# Fitting an antibody to a SmpA/OmlA domain protein

A proline sits in a short loop between two strands of the target, a lipoprotein SmpA/OmlA domain-containing protein from Alphaproteobacteria. Around it lie valines and leucines, bordered by charged residues, and this is the surface our antibody Fv faces.

Target sequence: MTAIRHRRPMFAALALAASLALAGCLHEDSKAEIVKKAEQATTKAELRAALGEPKTLNKVGPLEEWVYEASDGVVRFPILGDRVGPVVTGEKTKN

Starting design: VH: EVQLVESGGGLVQPGGSLRLSCAASGFTSLIYIANWVRQAPGKGLEWVGQIINLDKEGTTHYAESVKGRFTISRDDSKNSLYLQMNSLKTEDTAVYYCARAFVDSGPDVYWGQGTTVTVSS VL: DIVMTQTPLSLSVTPGQPASISCKSSQSVVDSDGDTYLNWVLQKPGQSPQRLIYEASNRDSGVPDRFSGSGSGTDFTLKISRVEAEDVGVYYCMQELITATFGQGTKLEIK

This is the structural model for those sequences.
Amino acid sequence: MTAIRHRRPMFAALALAASLALAGCLHEDSKAEIVKKAEQATTKAELRAALGEPKTLNKVGPLEEWVYEASDGVVRFPILGDRVGPVVTGEKTKN
Amino acid sequence: EVQLVESGGGLVQPGGSLRLSCAASGFTSLIYIANWVRQAPGKGLEWVGQIINLDKEGTTHYAESVKGRFTISRDDSKNSLYLQMNSLKTEDTAVYYCARAFVDSGPDVYWGQGTTVTVSS
Amino acid sequence: DIVMTQTPLSLSVTPGQPASISCKSSQSVVDSDGDTYLNWVLQKPGQSPQRLIYEASNRDSGVPDRFSGSGSGTDFTLKISRVEAEDVGVYYCMQELITATFGQGTKLEIK
């Protein structure tokens, strides 16, 4: 997602959600909730089905990093080829 | 811009060991994939192994022909990768290349100039 | 283990004429998201390998547009629309979906 540099309209679904955000009450999953939702995903398609588009997608060759923002930090999914690797959680970056 | 330099090649007897280095200079990232690729004299390219570095964690994979004998490691403070080669055989004789791709340098893959390993008695 | 098979293994071309190289993989090199992990690599005489094409059809920076890649699934093709003398070398297809595997190489010569 981030350095959203390469690819896709990553925010079509987000544009719809932004319309609904007039209510100001969108739920943002915690790191734990994101990890739980993704625990059965082993491929990119399964991860996208479980979590939707990442906020940031970085890619070089077969290596990808999908970053999701959580209410209490970030959740990063390393991906090699099509295999989703061990999830990494962290703090939100300052910026 | 980004440059890779392999070193550490040389002549060694069967059963011996060598350590190859691949040093990167220029802007680089700690999120990367790197492959060691070799080419025996008169032959095609053969994949040897890879390291995938994801922030603070890395994984390695090896071709069956070298598994158990070769080990890839890194020293991130020197922006360097190493190929430790033990129990060398004459069929390990080749030019060894390091190829690296960094997640935040675009789609480019960088190759070193190669370093020659000769295993003979 | 994904086996990559190239044809032909050797190709002799008159300058200005087209060339085509086929690569077949023993299993799909396309991931569940539809991304293809097929590269074309050129090694010119006396030089290190260099990538020409990534993800089946994308040219690397600085690669002339006479080079084009196509294909999907298990069948891939590299085409050179007009071969030039500087194009001599050995062309490899390479998959990187599961570890990495090179084809045998296709030696391109000028006649």

Every structure here is computed, and every effect on binding is a judgment drawn from a model's assessment of the predicted interface, not a measurement.

Antibody residues carry VH or VL, and residues without a chain label belong to the target. Numbering runs sequentially along each chain. Each trial modifies the working design, the best so far, and is compared with it.

## Trial 1: VH V103->L, VL S32->T, VL D33->M, VL E96->Q

Q: VH V103 rests on N58 and V60, VL S32 hydrogen-bonds to D82, VL D33 touches K44 and pairs with R48, and VL E96 meets P62. What happens when two side chains grow and two acids lose their charge?

A: Binding is predicted to weaken, so the starting design stays. No reliable pose emerges to show which substitution matters.

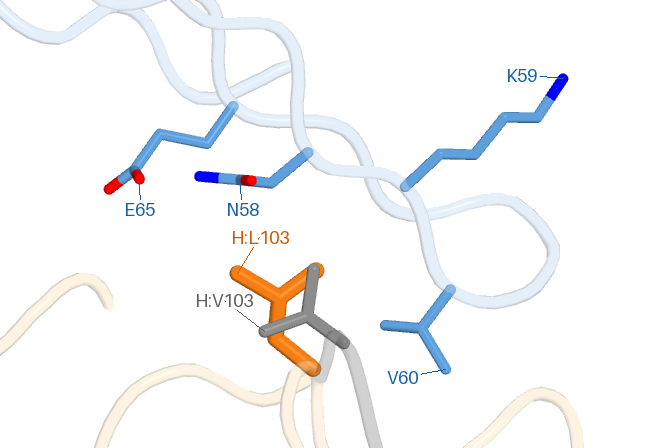
VH V103->L near N58, K59, V60 and E65, with the old side chain gray, the new one orange and target residues blue. The close-ups each come from a single predicted structure, whose polar contacts are dashed; the discussion ignores those that don't recur across predictions.

## Trial 2: VH V103->S, VL E96->V

Q: What if the valine against N58 and V60 becomes polar, while the glutamate against P62 becomes hydrophobic?

A: The pair is computed to be unfavorable and is dropped. The pose is uncertain, though serine would plausibly cover V60 less well.

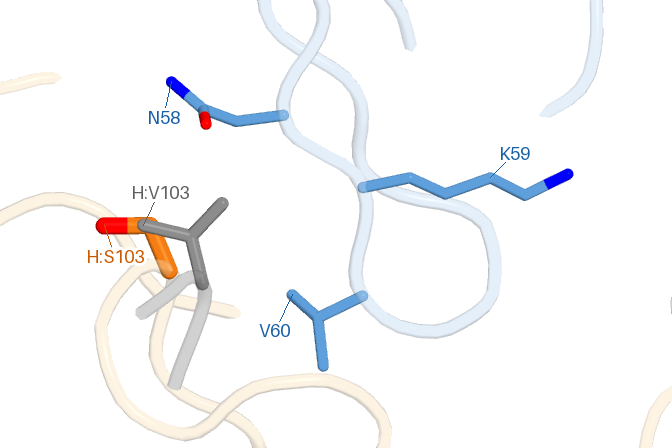
VH V103->S beside N58, K59 and V60.

## Trial 3: VH I33->A, VH F102->L, VH V103->L, VL D35->F

Q: VH I33 covers P62 and L63, VH F102 grazes V60, VH V103 meets N58 and V60, and VL D35 forms salt bridges with K44 and K59. How do four nonpolar replacements fare?

A: They are predicted to weaken binding and are not kept. The model cannot place this variant with confidence, so lost packing and lost salt bridges are only possible causes.

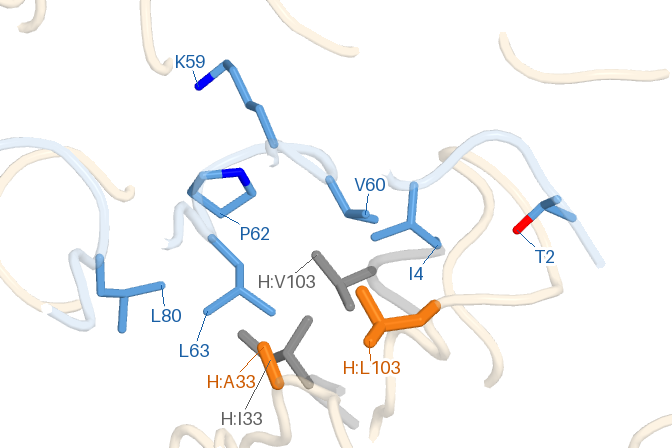
VH V103->L and VH I33->A with K59, V60, P62, L63 and L80.

## Trial 4: VL S32->L

Q: VL S32 hydrogen-bonds to D82 through both backbone and side chain. What follows from a leucine, which has no hydroxyl?

A: It is predicted to strengthen binding greatly and enters the working design. The leucine has no stable target contact, but VH K56 now lies against P86 and hydrogen-bonds to the V87 backbone. VL D35 no longer sits near the like-charged E64, while VL D33 loses its packing on K44 and VL E96 on P62. The benefit appears indirect, perhaps a change in how the antibody settles.

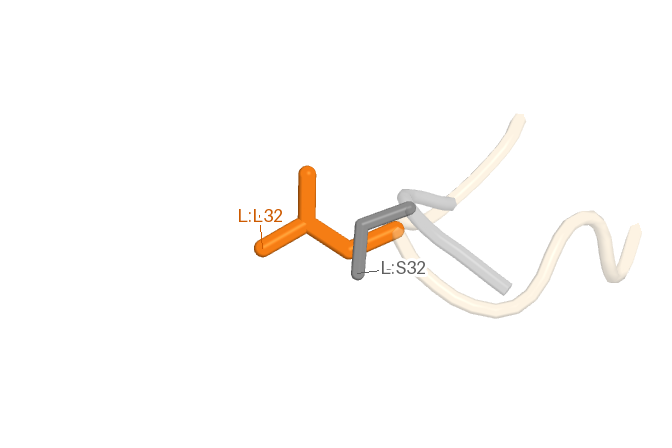
VL S32->L, with no target residue close enough to draw.

## Trial 5: VH P107->Q, VL Y37->L

Q: VH P107 has no lasting target contact, and VL Y37 lies over G61 and P62. What do glutamine and leucine bring?

A: Together they are computed to be favorable, and both are carried forward. VH Q107 hydrogen-bonds to the K59 backbone, VL L37 still covers G61 and P62, and VL I98 reaches L80. An added hydrogen bond and a smaller group against the loop could each help, but neither substitution is tested alone.

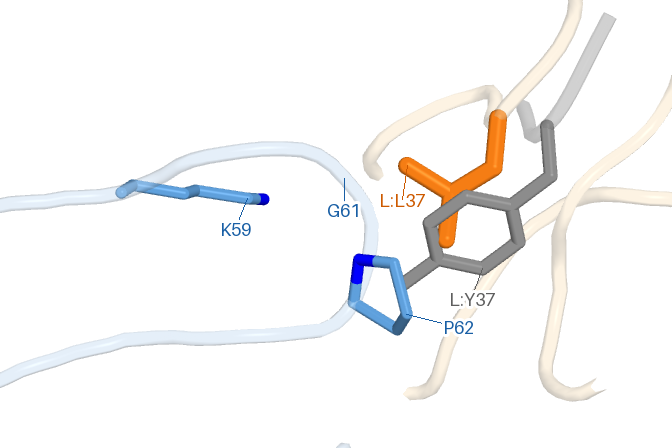
VL Y37->L beside K59, G61 and P62.

## Trial 6: VH Y32->N, VH L54->V, VH K56->A, VL D31->L

Q: VH Y32 brushes L63, VH L54 meets P78, VH K56 holds P86 and V87, and VL D31 pairs with K59. What comes of shrinking the first three and making the fourth nonpolar?

A: Predicted binding weakens sharply, and the set is discarded. VH N32 and VH V54 keep the old contacts, but VH A56 has none that persist, and VL L31 trades the salt bridge for packing on G81 and D82. VH I33 also loses P62, VH D55 loses V88, and VH E57 loses its bridge to R83. Removing the lysine's long reach may loosen that edge of the interface.

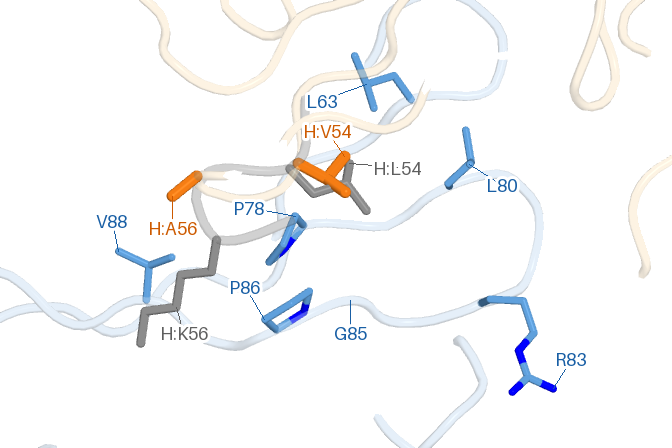
VH L54->V and VH K56->A with P78, L80, R83, P86 and V88.

## Trial 7: VH I31->M, VH Y32->F, VH V103->H, VL L37->Y

Q: VH I31 touches L63, E65 and P78, and VH Y32 skims L63. VH V103 now meets N58, L63, E64 and E65, while VL L37 covers G61 and P62. How does the site take these four replacements?

A: The result is computed to be strongly unfavorable, and the working design stands. No dependable pose is found. Histidine may be too bulky or polar for the valine's place, but that is conjecture.

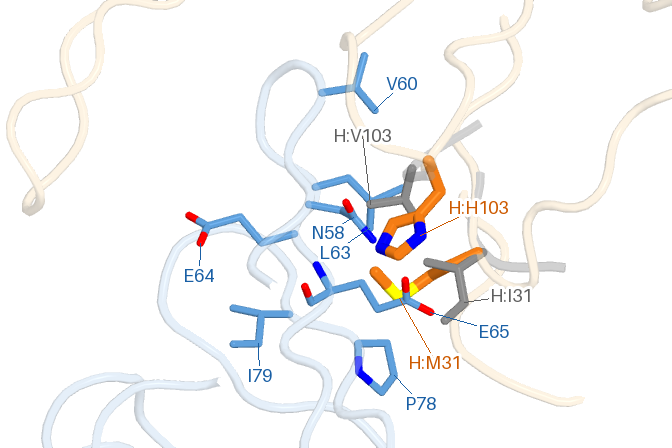
VH V103->H and VH I31->M near N58, V60, L63, E64, E65 and P78.

## Trial 8: VL L32->S

Q: In the working design, VL L32 now leans on D82. What does restoring serine do?

A: Predicted binding is essentially unchanged, and leucine stays. The serine touches D82 and hydrogen-bonds to K44, and VL D33 gains a salt bridge with K59. Leucine's large advantage in trial 4 thus seems to depend on context, fading once the trial 5 substitutions are present.

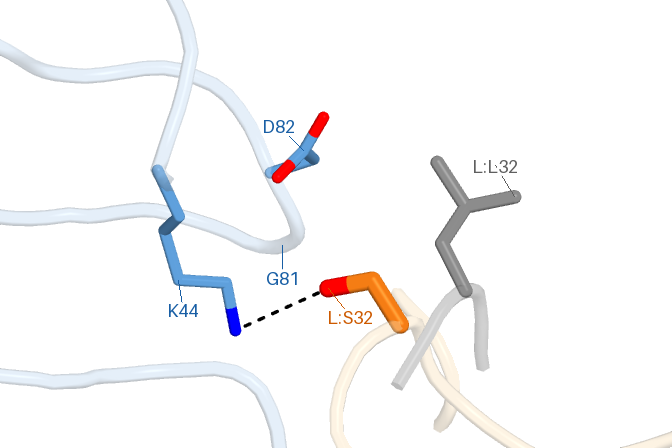
VL L32->S beside K44, G81 and D82.

## Trial 9: VH I31->R, VH I33->Y

Q: VH I31 sits on L63, E65 and P78, and VH I33 on P62 and L63. How do a positive charge and an aromatic ring compare?

A: They are predicted to weaken binding substantially, so both isoleucines remain. VH R31 forms a salt bridge with E65 but approaches the like-charged R76, while VH Y33 lies on V60, G61 and P62. Neither touches L63, suggesting that new charge pairs, including VL D33 with K59, do not repay the lost hydrophobic fit.

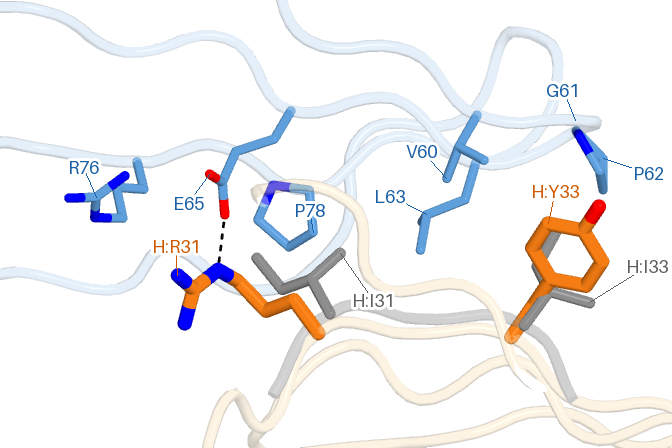
VH I31->R and VH I33->Y with V60, P62, L63, E65, R76 and P78.

## Trial 10: VH F102->D

Q: VH F102 only grazes V60. What if its ring gives way to a small acid?

A: The change is computed to be neutral and is not adopted. Aspartate grazes V60 too, and VH D104 comes near the like-charged E65. This position probably touches too little of the target for its chemistry to matter much.

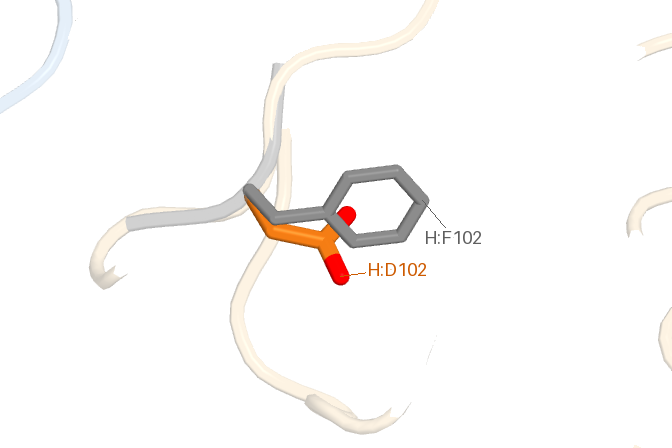
VH F102->D, with no target residue near enough to show.

## Trial 11: VH Y32->F, VH I52->Y

Q: VH Y32 skims L63, and VH I52 presses on L80. What happens when one loses a hydroxyl and the other becomes aromatic?

A: Binding is predicted to be much weaker, and neither is kept. VH F32 still skims L63, and VH Y52 reaches P62 as well as L80, but the pose shifts. Although VL D33 gains a bridge to K59, VH D55 loses V88, VH K56 loses P86, and VH E57 loses its bridge to R83. The new tyrosine's bulk may displace its loop.

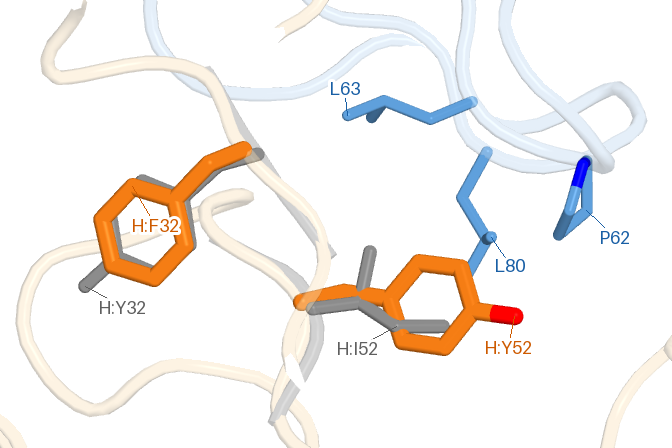
VH I52->Y and VH Y32->F beside P62, L63 and L80.

## Trial 12: VH I52->V, VH F102->W

Q: Suppose the isoleucine on L80 shrinks instead, while the ring grazing V60 grows. What follows?

A: Computed binding holds about level, and the working design is unchanged. VH V52 keeps L80 and VH W102 hardly meets V60, though VL I98 loses L80. Alongside trial 11, this suggests that VH position 52 accepts trimming more readily than enlargement.

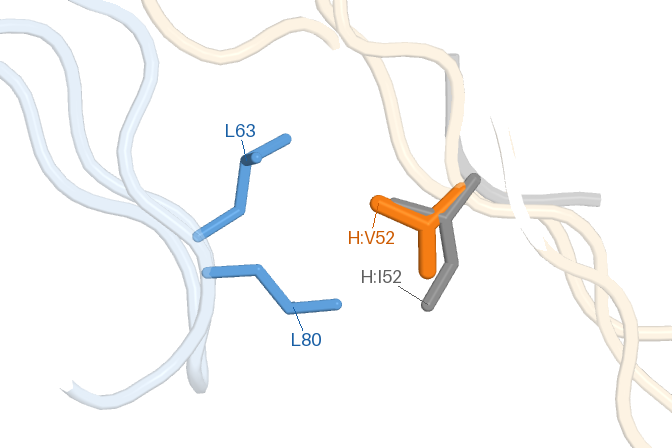
VH I52->V beside L63 and L80.

## Trial 13: VH E57->G, VH F102->D, VL D33->S, VL E96->D

Q: VH E57 pairs with R83 and touches P86, VH F102 brushes V60, VL D33 pairs with K44 near E64, and VL E96 rests on P62. What does redistributing these acids do?

A: It makes little predicted difference and is not carried forward. VH G57, VH D102 and VL D96 scarcely touch the target, while VL S33 hydrogen-bonds to K44. VL D31 loses its bridge to K59, and VH V103 gains a backbone hydrogen bond there. The lost salt bridges may be worth little, as is common near solvent, or the new hydrogen bonds may compensate.

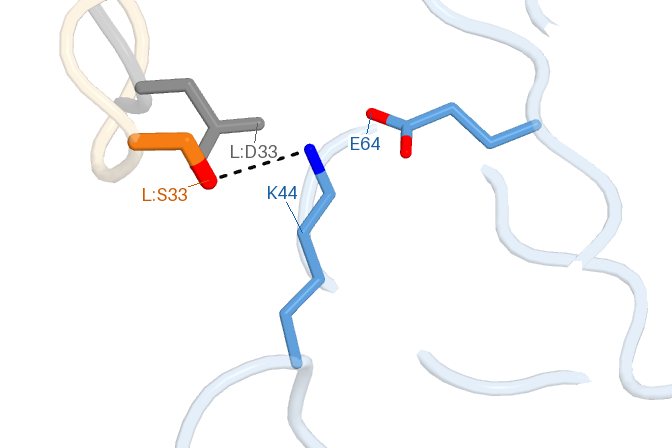
VL D33->S beside K44 and E64.

## Trial 14: VH I52->V, VH A101->Y, VH Q107->L, VL D33->Q

Q: VH I52 meets L80, VH A101 sits against V60, VH Q107 bonds to the K59 backbone, and VL D33 pairs with K44. How does this combination fare?

A: It is computed to be highly unfavorable and is set aside, with no trustworthy pose. Since VH V52 is tolerated in trial 12, suspicion falls elsewhere: tyrosine may crowd V60, and leucine's side chain cannot make glutamine's hydrogen bond.

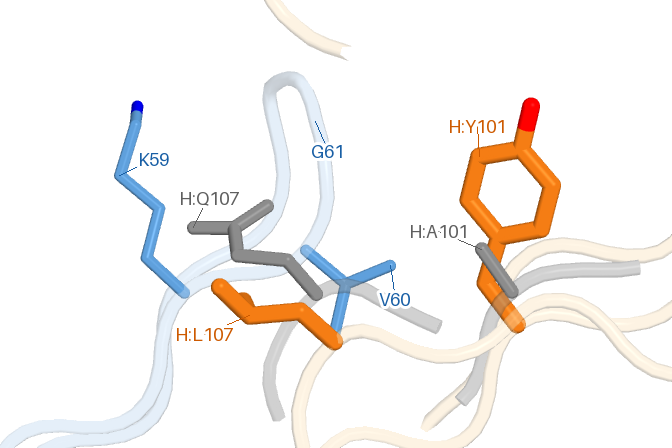
VH Q107->L and VH A101->Y with K59, V60 and G61.

## Trial 15: VH I31->F, VH I33->V

Q: VH I31 covers L63, E65 and P78, and VH I33 covers P62 and L63. What if both stay hydrophobic but change size?

A: A large weakening is predicted, and the pair is rejected. In a shifted pose, VH F31 leaves L63 and lies on E65, R76, P78 and V88, while VH V33 keeps only L63. VH I52 picks up L63, but VH K56 loses P86. Shape appears to matter here as well as hydrophobicity.

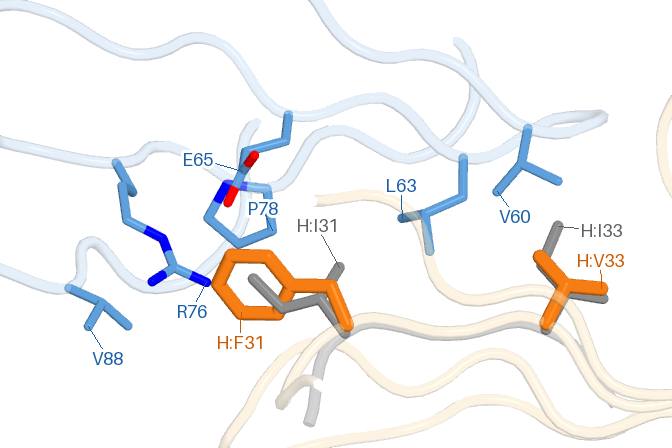
VH I31->F and VH I33->V with L63, E65, R76, P78 and V88.

## Trial 16: VH L30->S, VH K56->R, VH G58->A, VH F102->D

Q: VH L30 and VH G58 make no regular target contact, VH K56 holds P86 and the V87 backbone, and VH F102 skims V60. What do these substitutions yield?

A: They are predicted to strengthen binding, and all four join the working design. VH R56 keeps the lysine's contacts, and the other three remain largely clear of the target. VH I52 gains L63, VL I98 loses L80, and VH D104 nears E65. Arginine's broad guanidinium group may suit the V87 backbone, but the contacts do not settle the cause, and VH F102->D alone is neutral in trial 10.

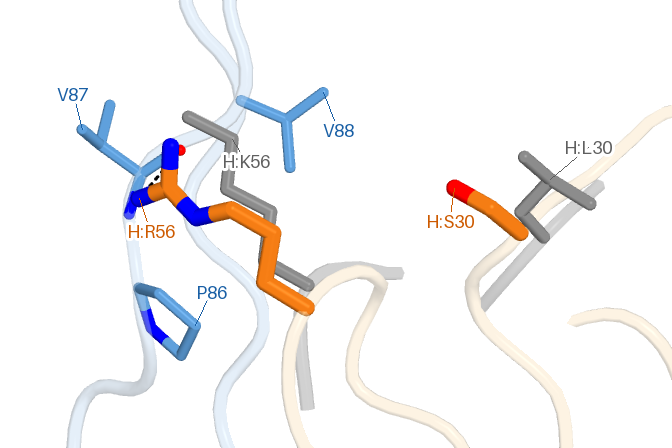
VH K56->R and VH L30->S with P86, V87 and V88.

## Trial 17: VH L54->I, VH T59->V, VL D35->L, VL E55->H

Q: VH L54 rests on P78, VH T59 brushes L80 and R83, VL D35 pairs with K59, and VL E55 grazes that lysine. What results from two similar-sized swaps and the removal of two acids?

A: The set is computed to be unfavorable and is not kept. VH I54 touches P78 and P86, while VH R56 loses P86 and V87 and VH E57 loses its bridge to R83. VH V59 has no stable contact, VL H55 grazes K59, and VL L35 meets K59 without a charge to pair. Either the disturbed VH loop or the missing acids could be responsible.

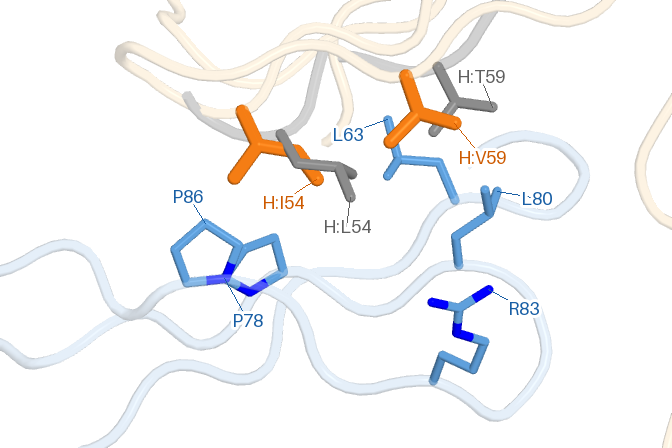
VH L54->I and VH T59->V with P78, L80, R83 and P86.

## The final design

The best design comes from trial 16 and is predicted to bind far more strongly than the start. It carries VH L30->S, VH K56->R, VH G58->A, VH F102->D, VH P107->Q, VL S32->L and VL Y37->L.

Final sequence: VH: EVQLVESGGGLVQPGGSLRLSCAASGFTSSIYIANWVRQAPGKGLEWVGQIINLDREATTHYAESVKGRFTISRDDSKNSLYLQMNSLKTEDTAVYYCARADVDSGQDVYWGQGTTVTVSS VL: DIVMTQTPLSLSVTPGQPASISCKSSQSVVDLDGDTLLNWVLQKPGQSPQRLIYEASNRDSGVPDRFSGSGSGTDFTLKISRVEAEDVGVYYCMQELITATFGQGTKLEIK

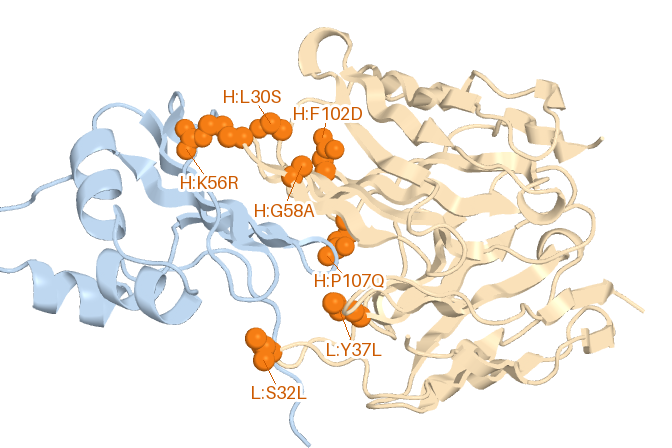
The final complex, with the target pale blue, the binder pale orange and side chains that differ from the start as orange spheres.

## What this target wants

The predictions favor compact aliphatic side chains over V60, P62, L63, P78 and L80. These are supplied by VH I31, VH I33, VH I52 (or valine), VH L54, VH A101 and VH V103, with VL L37 on the proline's loop.

Around that center, they favor long hydrogen-bond donors that reach the target's backbone: VH Q107 at K59, and VH R56 or VH K56 at V87. The favored designs also keep VL D35 paired with K59. VH positions 57 and 102 and VL position 33 look more permissive, and the value of VL L32 depends on its surroundings.

Most of this evidence comes from combined substitutions, so single-position rules are tentative. Still, the predictions argue against bulky or charged replacements in the hydrophobic center, and against changes that pull VH position 56 off P86, even when they add contacts elsewhere.